The target is an ArnR1-like winged helix-turn-helix domain-containing protein from the TACK group.

Target sequence: MARIKRSRIELYADVLNALRVHHEGCRITKLSYGANMPVDRIKKTVDELISHGLIARRTDDAGIYVLTVRGWDFLEAF

Starting antibody Fv, numbered sequentially along each chain: VH: EVQLVESGGGLVQPGGSLRLSCEASEITLKNKFMNWVRQAPGKGLEWVSIISDIDLTSYADSVKGRFTISRDNSKNTMYLQMNSLRAEDTAVYYCARLRRRGALDFWGQGTLVTVSS VL: QSVLTQPPSVSAAPGQKVTISCSGSSSNIGSRSVSWYQQLPGTAPKLLIYDDNKRASGIPDRFSGSKSGTSATLGITGLQTGDEADYYCGTNDYSLVGYVFGGGTKLTVL

Here is the predicted structure of the unmutated complex.
Amino acid sequence: MARIKRSRIELYADVLNALRVHHEGCRITKLSYGANMPVDRIKKTVDELISHGLIARRTDDAGIYVLTVRGWDFLEAF
Amino acid sequence: EVQLVESGGGLVQPGGSLRLSCEASEITLKNKFMNWVRQAPGKGLEWVSIISDIDLTSYADSVKGRFTISRDNSKNTMYLQMNSLRAEDTAVYYCARLRRRGALDFWGQGTLVTVSS
Amino acid sequence: QSVLTQPPSVSAAPGQKVTISCSGSSSNIGSRSVSWYQQLPGTAPKLLIYDDNKRASGIPDRFSGSKSGTSATLGITGLQTGDEADYYCGTNDYSLVGYVFGGGTKLTVL
């Protein structure tokens, strides 16, 4: 049986949901695991989410990603 | 006062197509989460589709591959392109804005789509 | 049928109190804010309650909402004949990647 491929919106929601359960934010490897994405894919997805303003790098540690207010709104719409 | 006005409904044969419009006033649709919700005669509310603040879309399984939601920010209008229409698509179609925390806070008055031979 | 489960009907006399339940799952009510909608006969739905327990603008305080676990409840006190309507719960469902409603509850005031 062929595996159902996630749409772009589902991939975004999975990353945002992974961040939702980690209030202090996550590094890329934890996001890769939490969203069930290879590191190459998660890096691209994170860059897209940052460009949309849905996540941001934490101000005290740019290696940690956090949800923005817009990211919460996006996640809660799905 | 915020208004959402749907149009484009009508009578169509099975297999036909229609495009619904939802024109907004007193709010801008740009960067908003907008939805189509339908209600078959005598039935409950059924979510149809959403377009997100960044123009990503999602659809109910019953309409995937047949319906397309879109938005034209220059006209402050949202659309629902409905193809391969079936009798079970007969309903009043509402547009509604989703605000944060999952609330559909503004609704239009609806436009009736009848799919019948 | 509907993802969220509501009783199909409830009834009570004028001045009485009624509650309407809405049962869901962890992918919707358990993780997302619940809203309630009133649909008077022949009209579009309107928002009554949002964010589980907050009243929309212009909604009298005899309407209330609450949530516990994967269930939500709409309460209506001081029932009036003008409250006869269909009532729907609604919330986002992240597993379906969309919005979901209950099947609706017809309130009769007799």
């Amino acid at each position: 049986m062929a595996r159902i491929k996630r749409s772009r919106i589902e991939l975004y929601a999975d990353v945002l949901n992974a961040l939702r359960v980690h209030h202090e934010g996550c590094r890329i490897t934890k996001l890769s695991y939490g969203a069930n994405m290879p590191v190459d894919r998660i890096k691209k997805t994170v860059d897209e989410l940052i460009s949309h303003g849905l996540i941001a790098r934490r101000t005290d540690d740019a290696g940690i990603y956090v949800l923005t207010v817009r990211g919460w709104d996006f996640l809660e719409a799905f | 006062e915020v208004q959402l006005v749907e149009s484009g409904g009508g009578l169509v044969q099975p297999g036909g197509s229609l495009r619904l419009s939802c024109e907004a006033s007193e709010i801008t649709l740009k960067n908003k989460f907008m939805n189509w919700v339908r209600q078959a005669p005598g039935k409950g509310l059924e979510w149809v589709s959403i377009i997100s603040d960044i123009d990503l879309t999602s659809y109910a399984d019953s309409v995937k591959g047949r319906f397309t939601i879109s938005r034209d920010n220059s006209k402050n209008t949202m659309y629902l392109q409905m193809n391969s229409l079936r009798a079970e698509d007969t309903a009043v179609y509402y547009c509604a804005r989703l605000r944060r925390r999952g609330a559909l806070d503004f609704w239009g008055q609806g436009t009736l789509v009848t799919v019948s031979s | 049928q509907s993802v969220l489960t509501q009783p199909p009907s409830v009834s009570a006399a004028p001045g009485q109190k009624v509650t309407i339940s809405c049962s869901g799952s962890s992918s919707n009510i358990g993780s997302r804010s619940v809203s309630w909608y009133q649909q008077l006969p022949g009209t579009a739905p309107k928002l009554l309650i949002y964010d589980d327990n907050k009243r929309a603008s212009g909604i009298p305080d005899r309407f209330s909402g609450s949530k516990s676990g994967t269930s939500a409840t709409l309460g209506i006190t001081g029932l009036q004949t003008g409250d006869e309507a269909d009532y729907y719960c609604g919330t986002n469902d992240y597993s379906l990647v969309g919005y979901v409603f209950g099947g609706g509850t017809k309130l009769t005031v007799l």

All structures and binding effects described here are computed rather than measured.

## Trial 1: heavy-chain L56W, T57M

Heavy-chain L56W with T57M gives a predicted loss in binding. The original leucine rests against target R8, I9 and Y12, while the threonine only grazes I9. The variant cannot be placed reliably on the target. Tryptophan may be too bulky here, but its effect is not separable from methionine's.

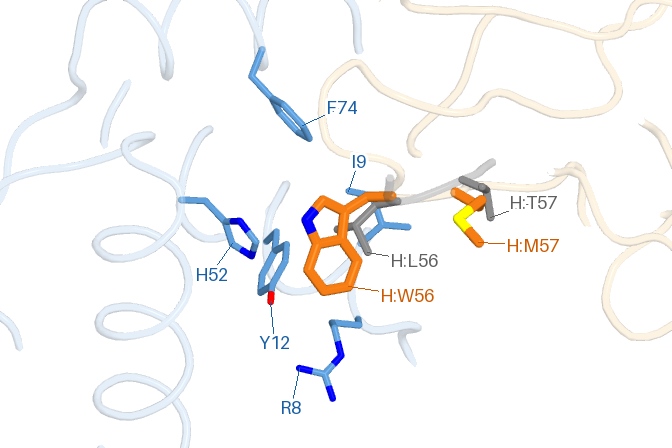
Heavy-chain L56W and T57M near target R8, I9 and Y12, with old side chains gray, new ones orange and target residues blue. Throughout, dashed lines are the polar contacts of just the one model drawn; the description keeps to bonds found in a majority of the models.

## Trial 2: heavy-chain L56Y, S58T

Pairing heavy-chain L56Y with S58T is computed to be unfavorable. The serine lightly brushes target I9 and F78, and the variant's binding geometry is uncertain. Both trials so far replace heavy-chain L56, hinting that its aliphatic side chain suits the target helix around I9.

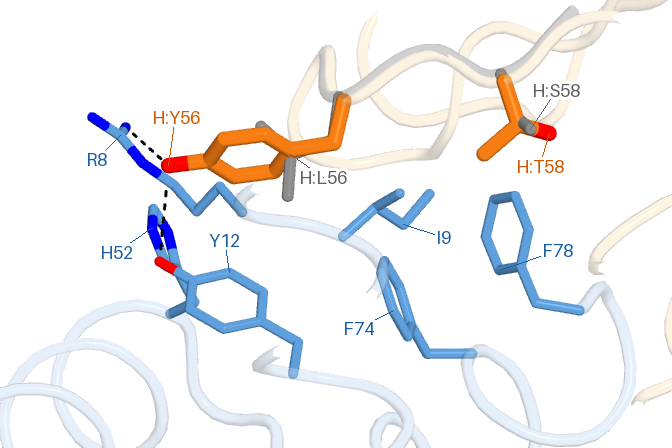
Heavy-chain L56Y and S58T with target I9, Y12 and F78.

## Trial 3: heavy-chain F33S, R101L

With heavy-chain F33S and R101L, the modelled interaction gets weaker. The phenylalanine covers target D73, F74 and A77, and the arginine forms a salt bridge with target E76. No dependable pose emerges. Either substitution could be responsible, since serine gives up the ring's surface and leucine gives up the charge.

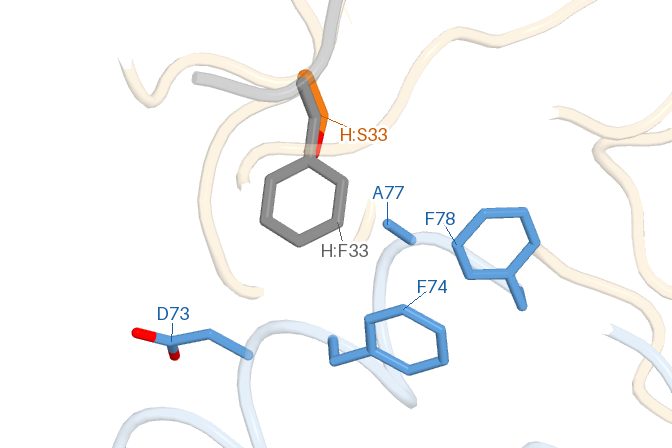
Heavy-chain F33S with target D73, F74, A77 and F78.

## Trial 4: light-chain R32K, D93I

Light-chain R32K and D93I leave predicted binding about unchanged. The arginine hydrogen-bonds to the target L75 backbone but lies near the similarly charged target R20; lysine instead engages target F78. Isoleucine loses the aspartate's faint contact with that residue.

The pose shifts, so that heavy-chain R101 and G102 gain backbone hydrogen bonds while heavy-chain D53 loses its salt bridge to target R70. These changes may cancel out. The starting design remains the parent sequence.

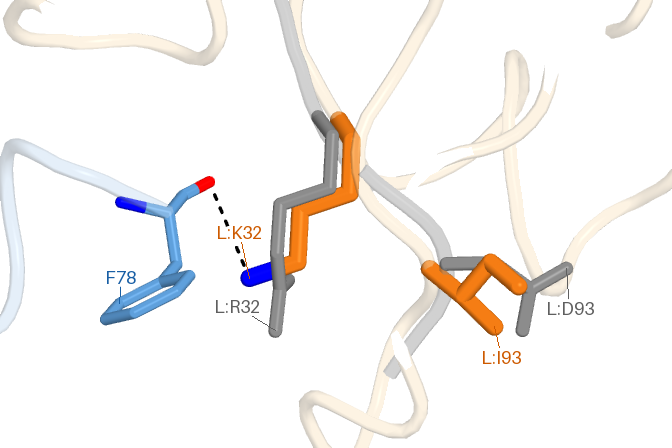
Light-chain R32K and D93I near target F78, with the old binder laid onto the new pose.

## Trial 5: heavy-chain I54P

The heavy-chain I54P variant is predicted to bind worse. Isoleucine in this CDR-H2 position sits against target H52 and F74. Proline could reduce that packing or distort the loop, although the modelled complex is too uncertain to tell.

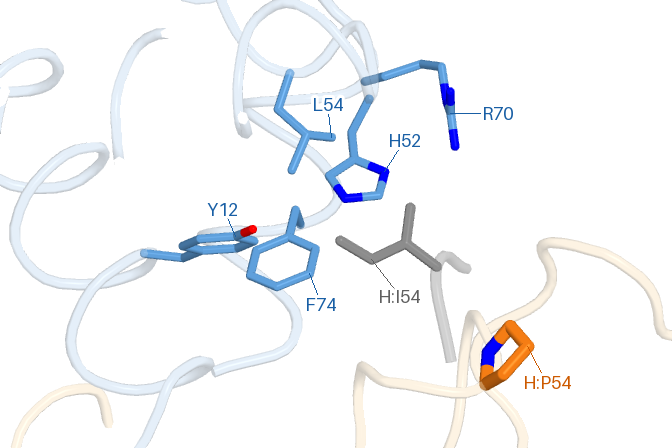
Heavy-chain I54P laid onto the earlier pose, near target H52 and F74.

## Trial 6: light-chain R32K, S33Y

Light-chain R32K with S33Y gives a predicted gain. In CDR-L1, lysine hydrogen-bonds to the target F78 backbone, and tyrosine just reaches target E76, where serine has no steady contact. Light-chain N92 moves its hydrogen bond from the backbone of target A77 to that of E76, and heavy-chain R100 loses its salt bridge to target D73.

Relief of repulsion from target R20 may help, but trial 4 also includes R32K and shows no gain, so the accompanying substitution seems to matter. Both substitutions enter the parent sequence.

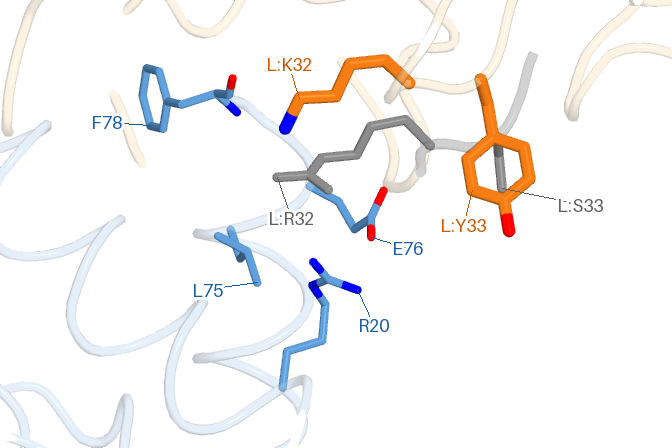
Light-chain R32K and S33Y with target R20, L75, E76 and F78.

## Trial 7: heavy-chain F33R, R101H

Heavy-chain F33R and R101H together produce a large predicted loss. In the parent sequence, the phenylalanine spans target D73, F74, A77 and F78, whereas the arginine now only skims target E76. No reliable pose is found. Putting a charge on the largely nonpolar patch under the ring seems the likelier cause.

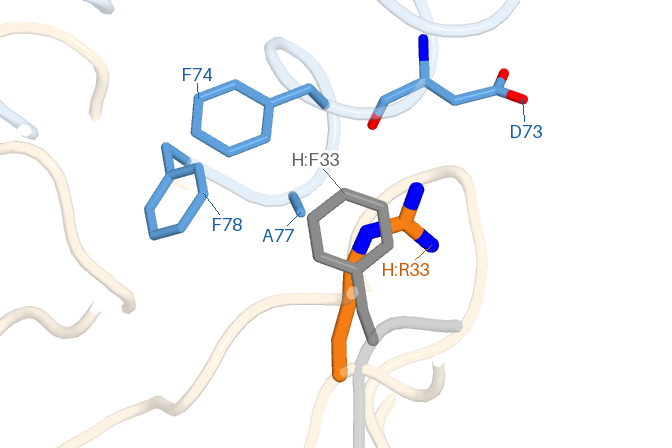
Heavy-chain F33R with target D73, F74, A77 and F78.

## Trial 8: heavy-chain F33S, R100K

Combining heavy-chain F33S with R100K greatly reduces predicted binding. The arginine has only marginal contact with target D73, and the variant's placement is unresolved. Every removal of the heavy-chain F33 ring has been unfavorable, suggesting that its packing matters, though each comes with another substitution.

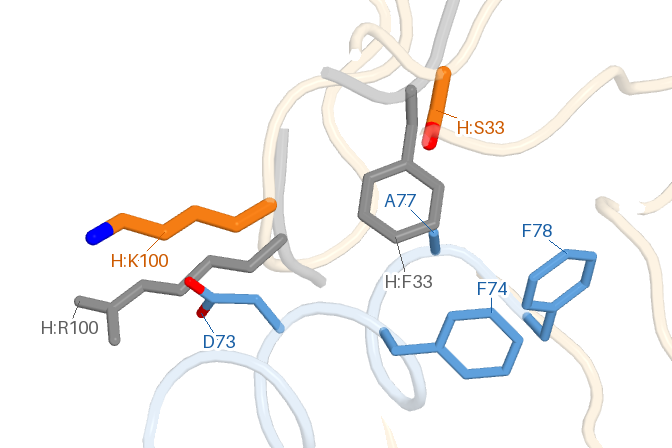
Heavy-chain F33S and R100K with target D73, F74, A77 and F78.

## Trial 9: light-chain K32H

Light-chain K32H is computed to be unfavorable. Lysine donates a hydrogen bond to the target F78 backbone. Histidine, shorter and mostly neutral, may be unable to replace it, but there is no trustworthy pose to confirm this.

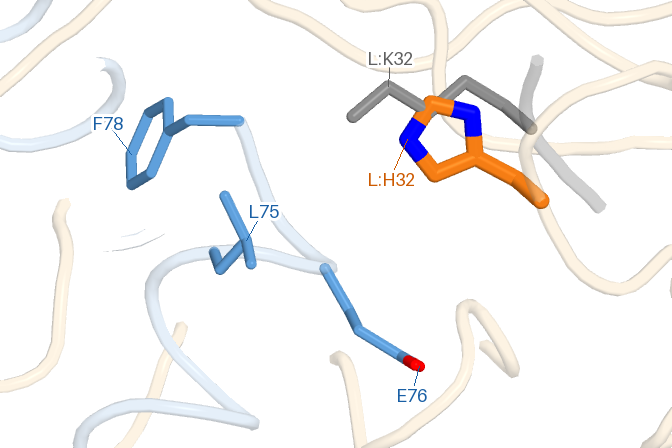
Light-chain K32H with target L75, E76 and F78.

## Trial 10: heavy-chain F33Y

With heavy-chain F33Y, the modelled interaction gets stronger. Tyrosine keeps the ring against target F74, A77 and F78 and adds a hydrogen bond to the F74 backbone. Light-chain K32 also gains one to the target E76 backbone. The hydroxyl appears to supply a polar anchor while preserving most of the packing, and the substitution is carried forward.

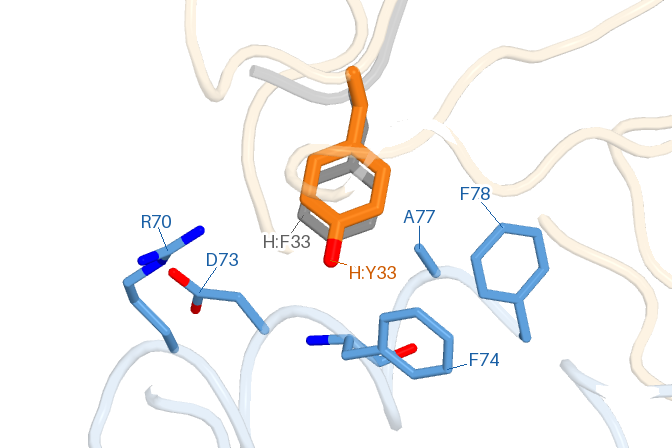
Heavy-chain F33Y with target F74, A77 and F78.

## Trial 11: light-chain Y33L

Light-chain Y33L reduces predicted binding. Leucine loses the tyrosine's glancing contact with target E76, and neighboring light-chain K32 loses its hydrogen bond to that residue's backbone. The tyrosine may therefore help position the lysine.

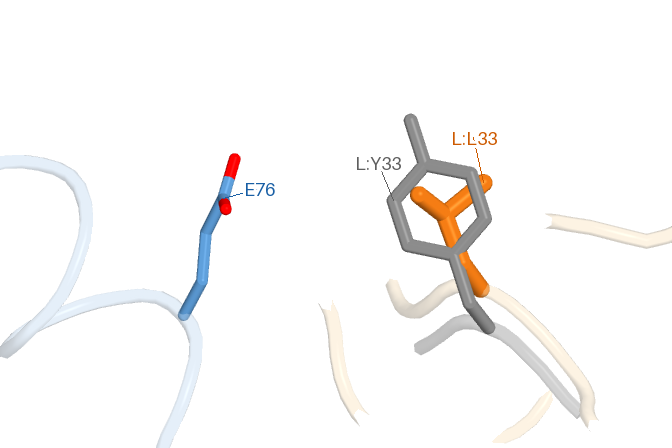
Light-chain Y33L with target E76.

## Trial 12: heavy-chain I50M

Heavy-chain I50M brings a predicted loss. Both side chains lie against target F78, so the contacts do not explain the difference. The more rigid, branched isoleucine may simply fit better.

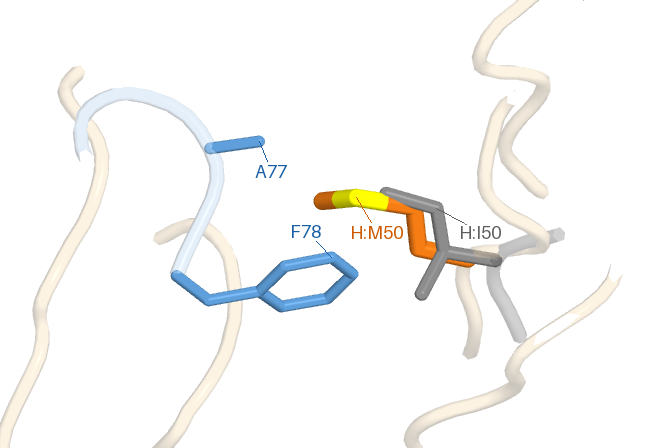
Heavy-chain I50M with target A77 and F78.

## Trial 13: heavy-chain N31G

The heavy-chain N31G variant is predicted to bind far worse. Asparagine only grazes target R70, too little to explain the outcome, and the variant has no well-defined pose. Glycine might loosen CDR-H1, the loop that presents heavy-chain Y33.

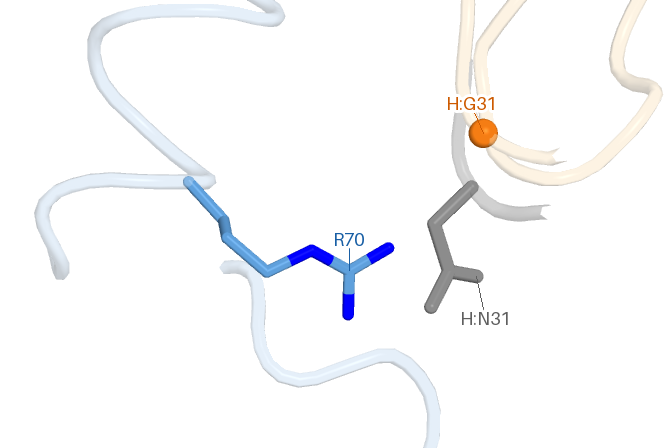
Heavy-chain N31G with target R70.

## Trial 14: light-chain K32N

After light-chain K32N, the modelled interaction is weaker. Lysine hydrogen-bonds to the backbones of target L75 and E76, whereas asparagine merely brushes target R20 and L75. Packing also rearranges across CDR-H2. Together with the histidine result, this suggests that reaching these carbonyls takes a long, positively charged donor.

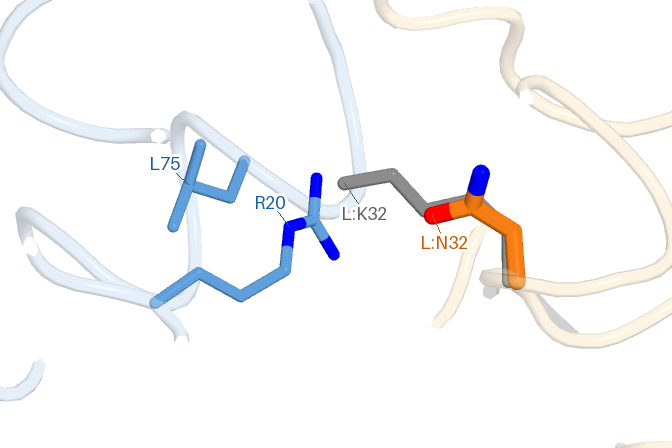
Light-chain K32N near target R20 and L75, with the old binder laid onto the new pose.

## Trial 15: light-chain V97R

Light-chain V97R produces a large predicted gain. Valine in CDR-L3 contacts target I9 and F78; arginine gives up I9, stays against F78 and hydrogen-bonds to its backbone. Heavy-chain Y33 and R100 gain packing with target D73 and V69, respectively, although heavy-chain I54 leaves target F74.

Arginine probably suits this end of the target because its aliphatic stem can pack while its charged tip reaches backbone oxygen. This variant becomes the parent sequence.

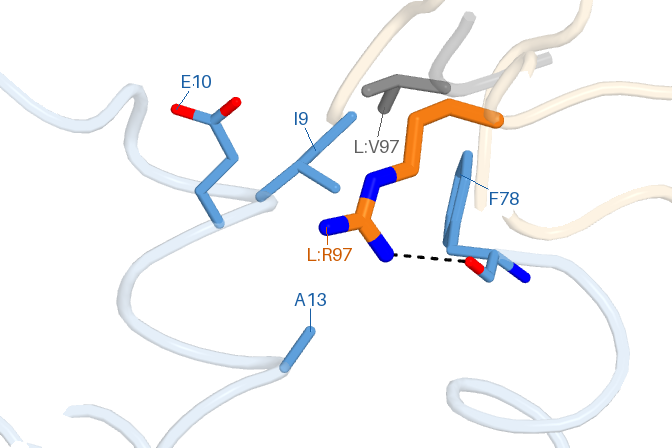
Light-chain V97R with target I9, E10, A13 and F78.

## Trial 16: heavy-chain N31D

Heavy-chain N31D is computed to be roughly neutral. Aspartate, like asparagine, only skims target R70, and no salt bridge forms. Set beside the glycine result, this suggests that shape matters more than charge here. The parent sequence is kept.

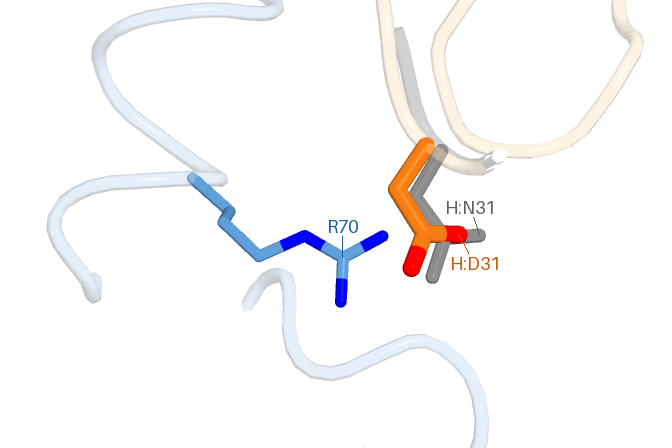
Heavy-chain N31D with target R70.

## Trial 17: heavy-chain D53N, L98I

With heavy-chain D53N and L98I, predicted binding is sharply reduced. Neutral asparagine loses the aspartate's salt bridge to target R70, and isoleucine loses the leucine's contact with target A77. Heavy-chain R100, which again pairs with target D73 in the parent sequence, also loses that salt bridge and its packing. Both charge pairing and CDR-H3 fit may contribute.

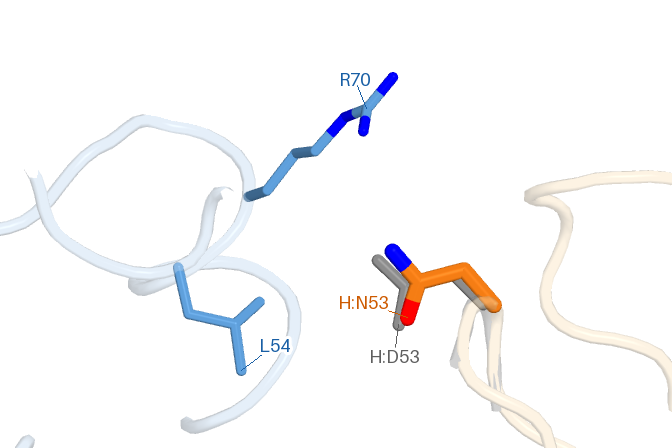
Heavy-chain D53N with target L54 and R70.

## Trial 18: heavy-chain I54Y, L56F

Heavy-chain I54Y with L56F is computed to be strongly unfavorable. Isoleucine sits against target Y12 and H52, while tyrosine only brushes target R70. Phenylalanine loses the leucine's contact with target R8 but spreads onto H52, L54 and F78.

Across the interface, light-chain K32 and Y33 lose interactions with target E76. The larger rings may tilt the antibody away from these contacts, though neither substitution is tested alone.

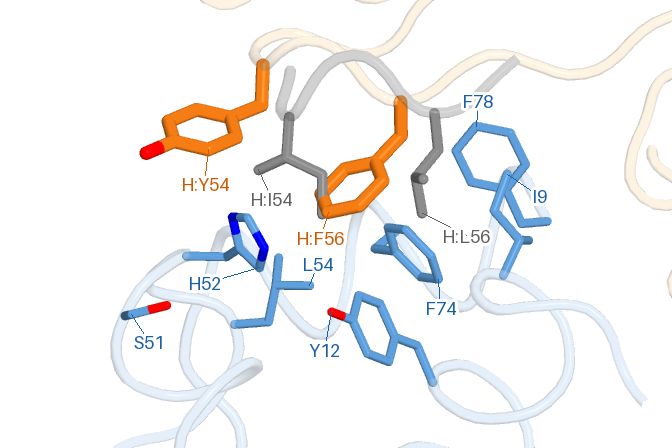
Heavy-chain I54Y and L56F with target I9, Y12, H52, F74 and F78.

## Final design

The best design carries heavy-chain F33Y and light-chain R32K, S33Y and V97R. It is predicted to bind far better than the start, with a confidently modelled interface.

Final sequence: VH: EVQLVESGGGLVQPGGSLRLSCEASEITLKNKYMNWVRQAPGKGLEWVSIISDIDLTSYADSVKGRFTISRDNSKNTMYLQMNSLRAEDTAVYYCARLRRRGALDFWGQGTLVTVSS VL: QSVLTQPPSVSAAPGQKVTISCSGSSSNIGSKYVSWYQQLPGTAPKLLIYDDNKRASGIPDRFSGSKSGTSATLGITGLQTGDEADYYCGTNDYSLRGYVFGGGTKLTVL

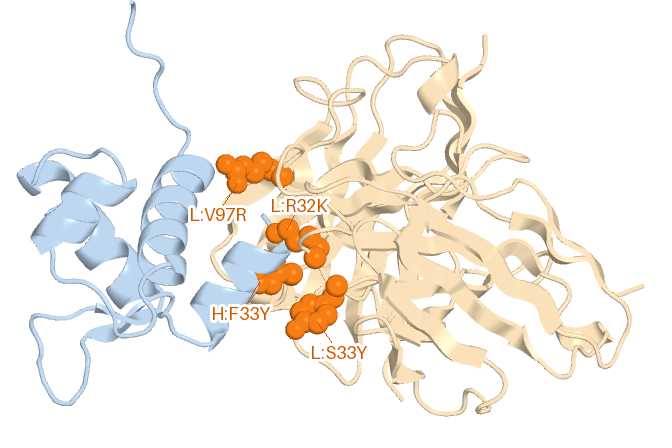
The final complex, with the target pale blue, the binder pale orange and substituted side chains as orange spheres.

The predictions favor a binder that covers the target's nonpolar F74, A77 and F78 while donating hydrogen bonds to the nearby backbone. Tyrosine at heavy-chain 33 and arginine at light-chain 97 each combine packing with such a bond. Lysine at light-chain 32, beside tyrosine at light-chain 33, engages target L75 and E76.

Around these, the predictions favor aliphatic residues: heavy-chain I50 against target F78, heavy-chain I54 and L56 around target Y12, and heavy-chain L98 against target A77. Heavy-chain D53 and R100 supply charges complementary to target R70 and D73, respectively.

They disfavor glycine at heavy-chain 31, methionine at heavy-chain 50, proline at heavy-chain 54, shorter side chains at light-chain 32 and leucine at light-chain 33. Paired substitutions also argue, less directly, against removing the heavy-chain 33 ring, neutralizing heavy-chain D53 or placing bulky aromatics at heavy-chain 54 and 56.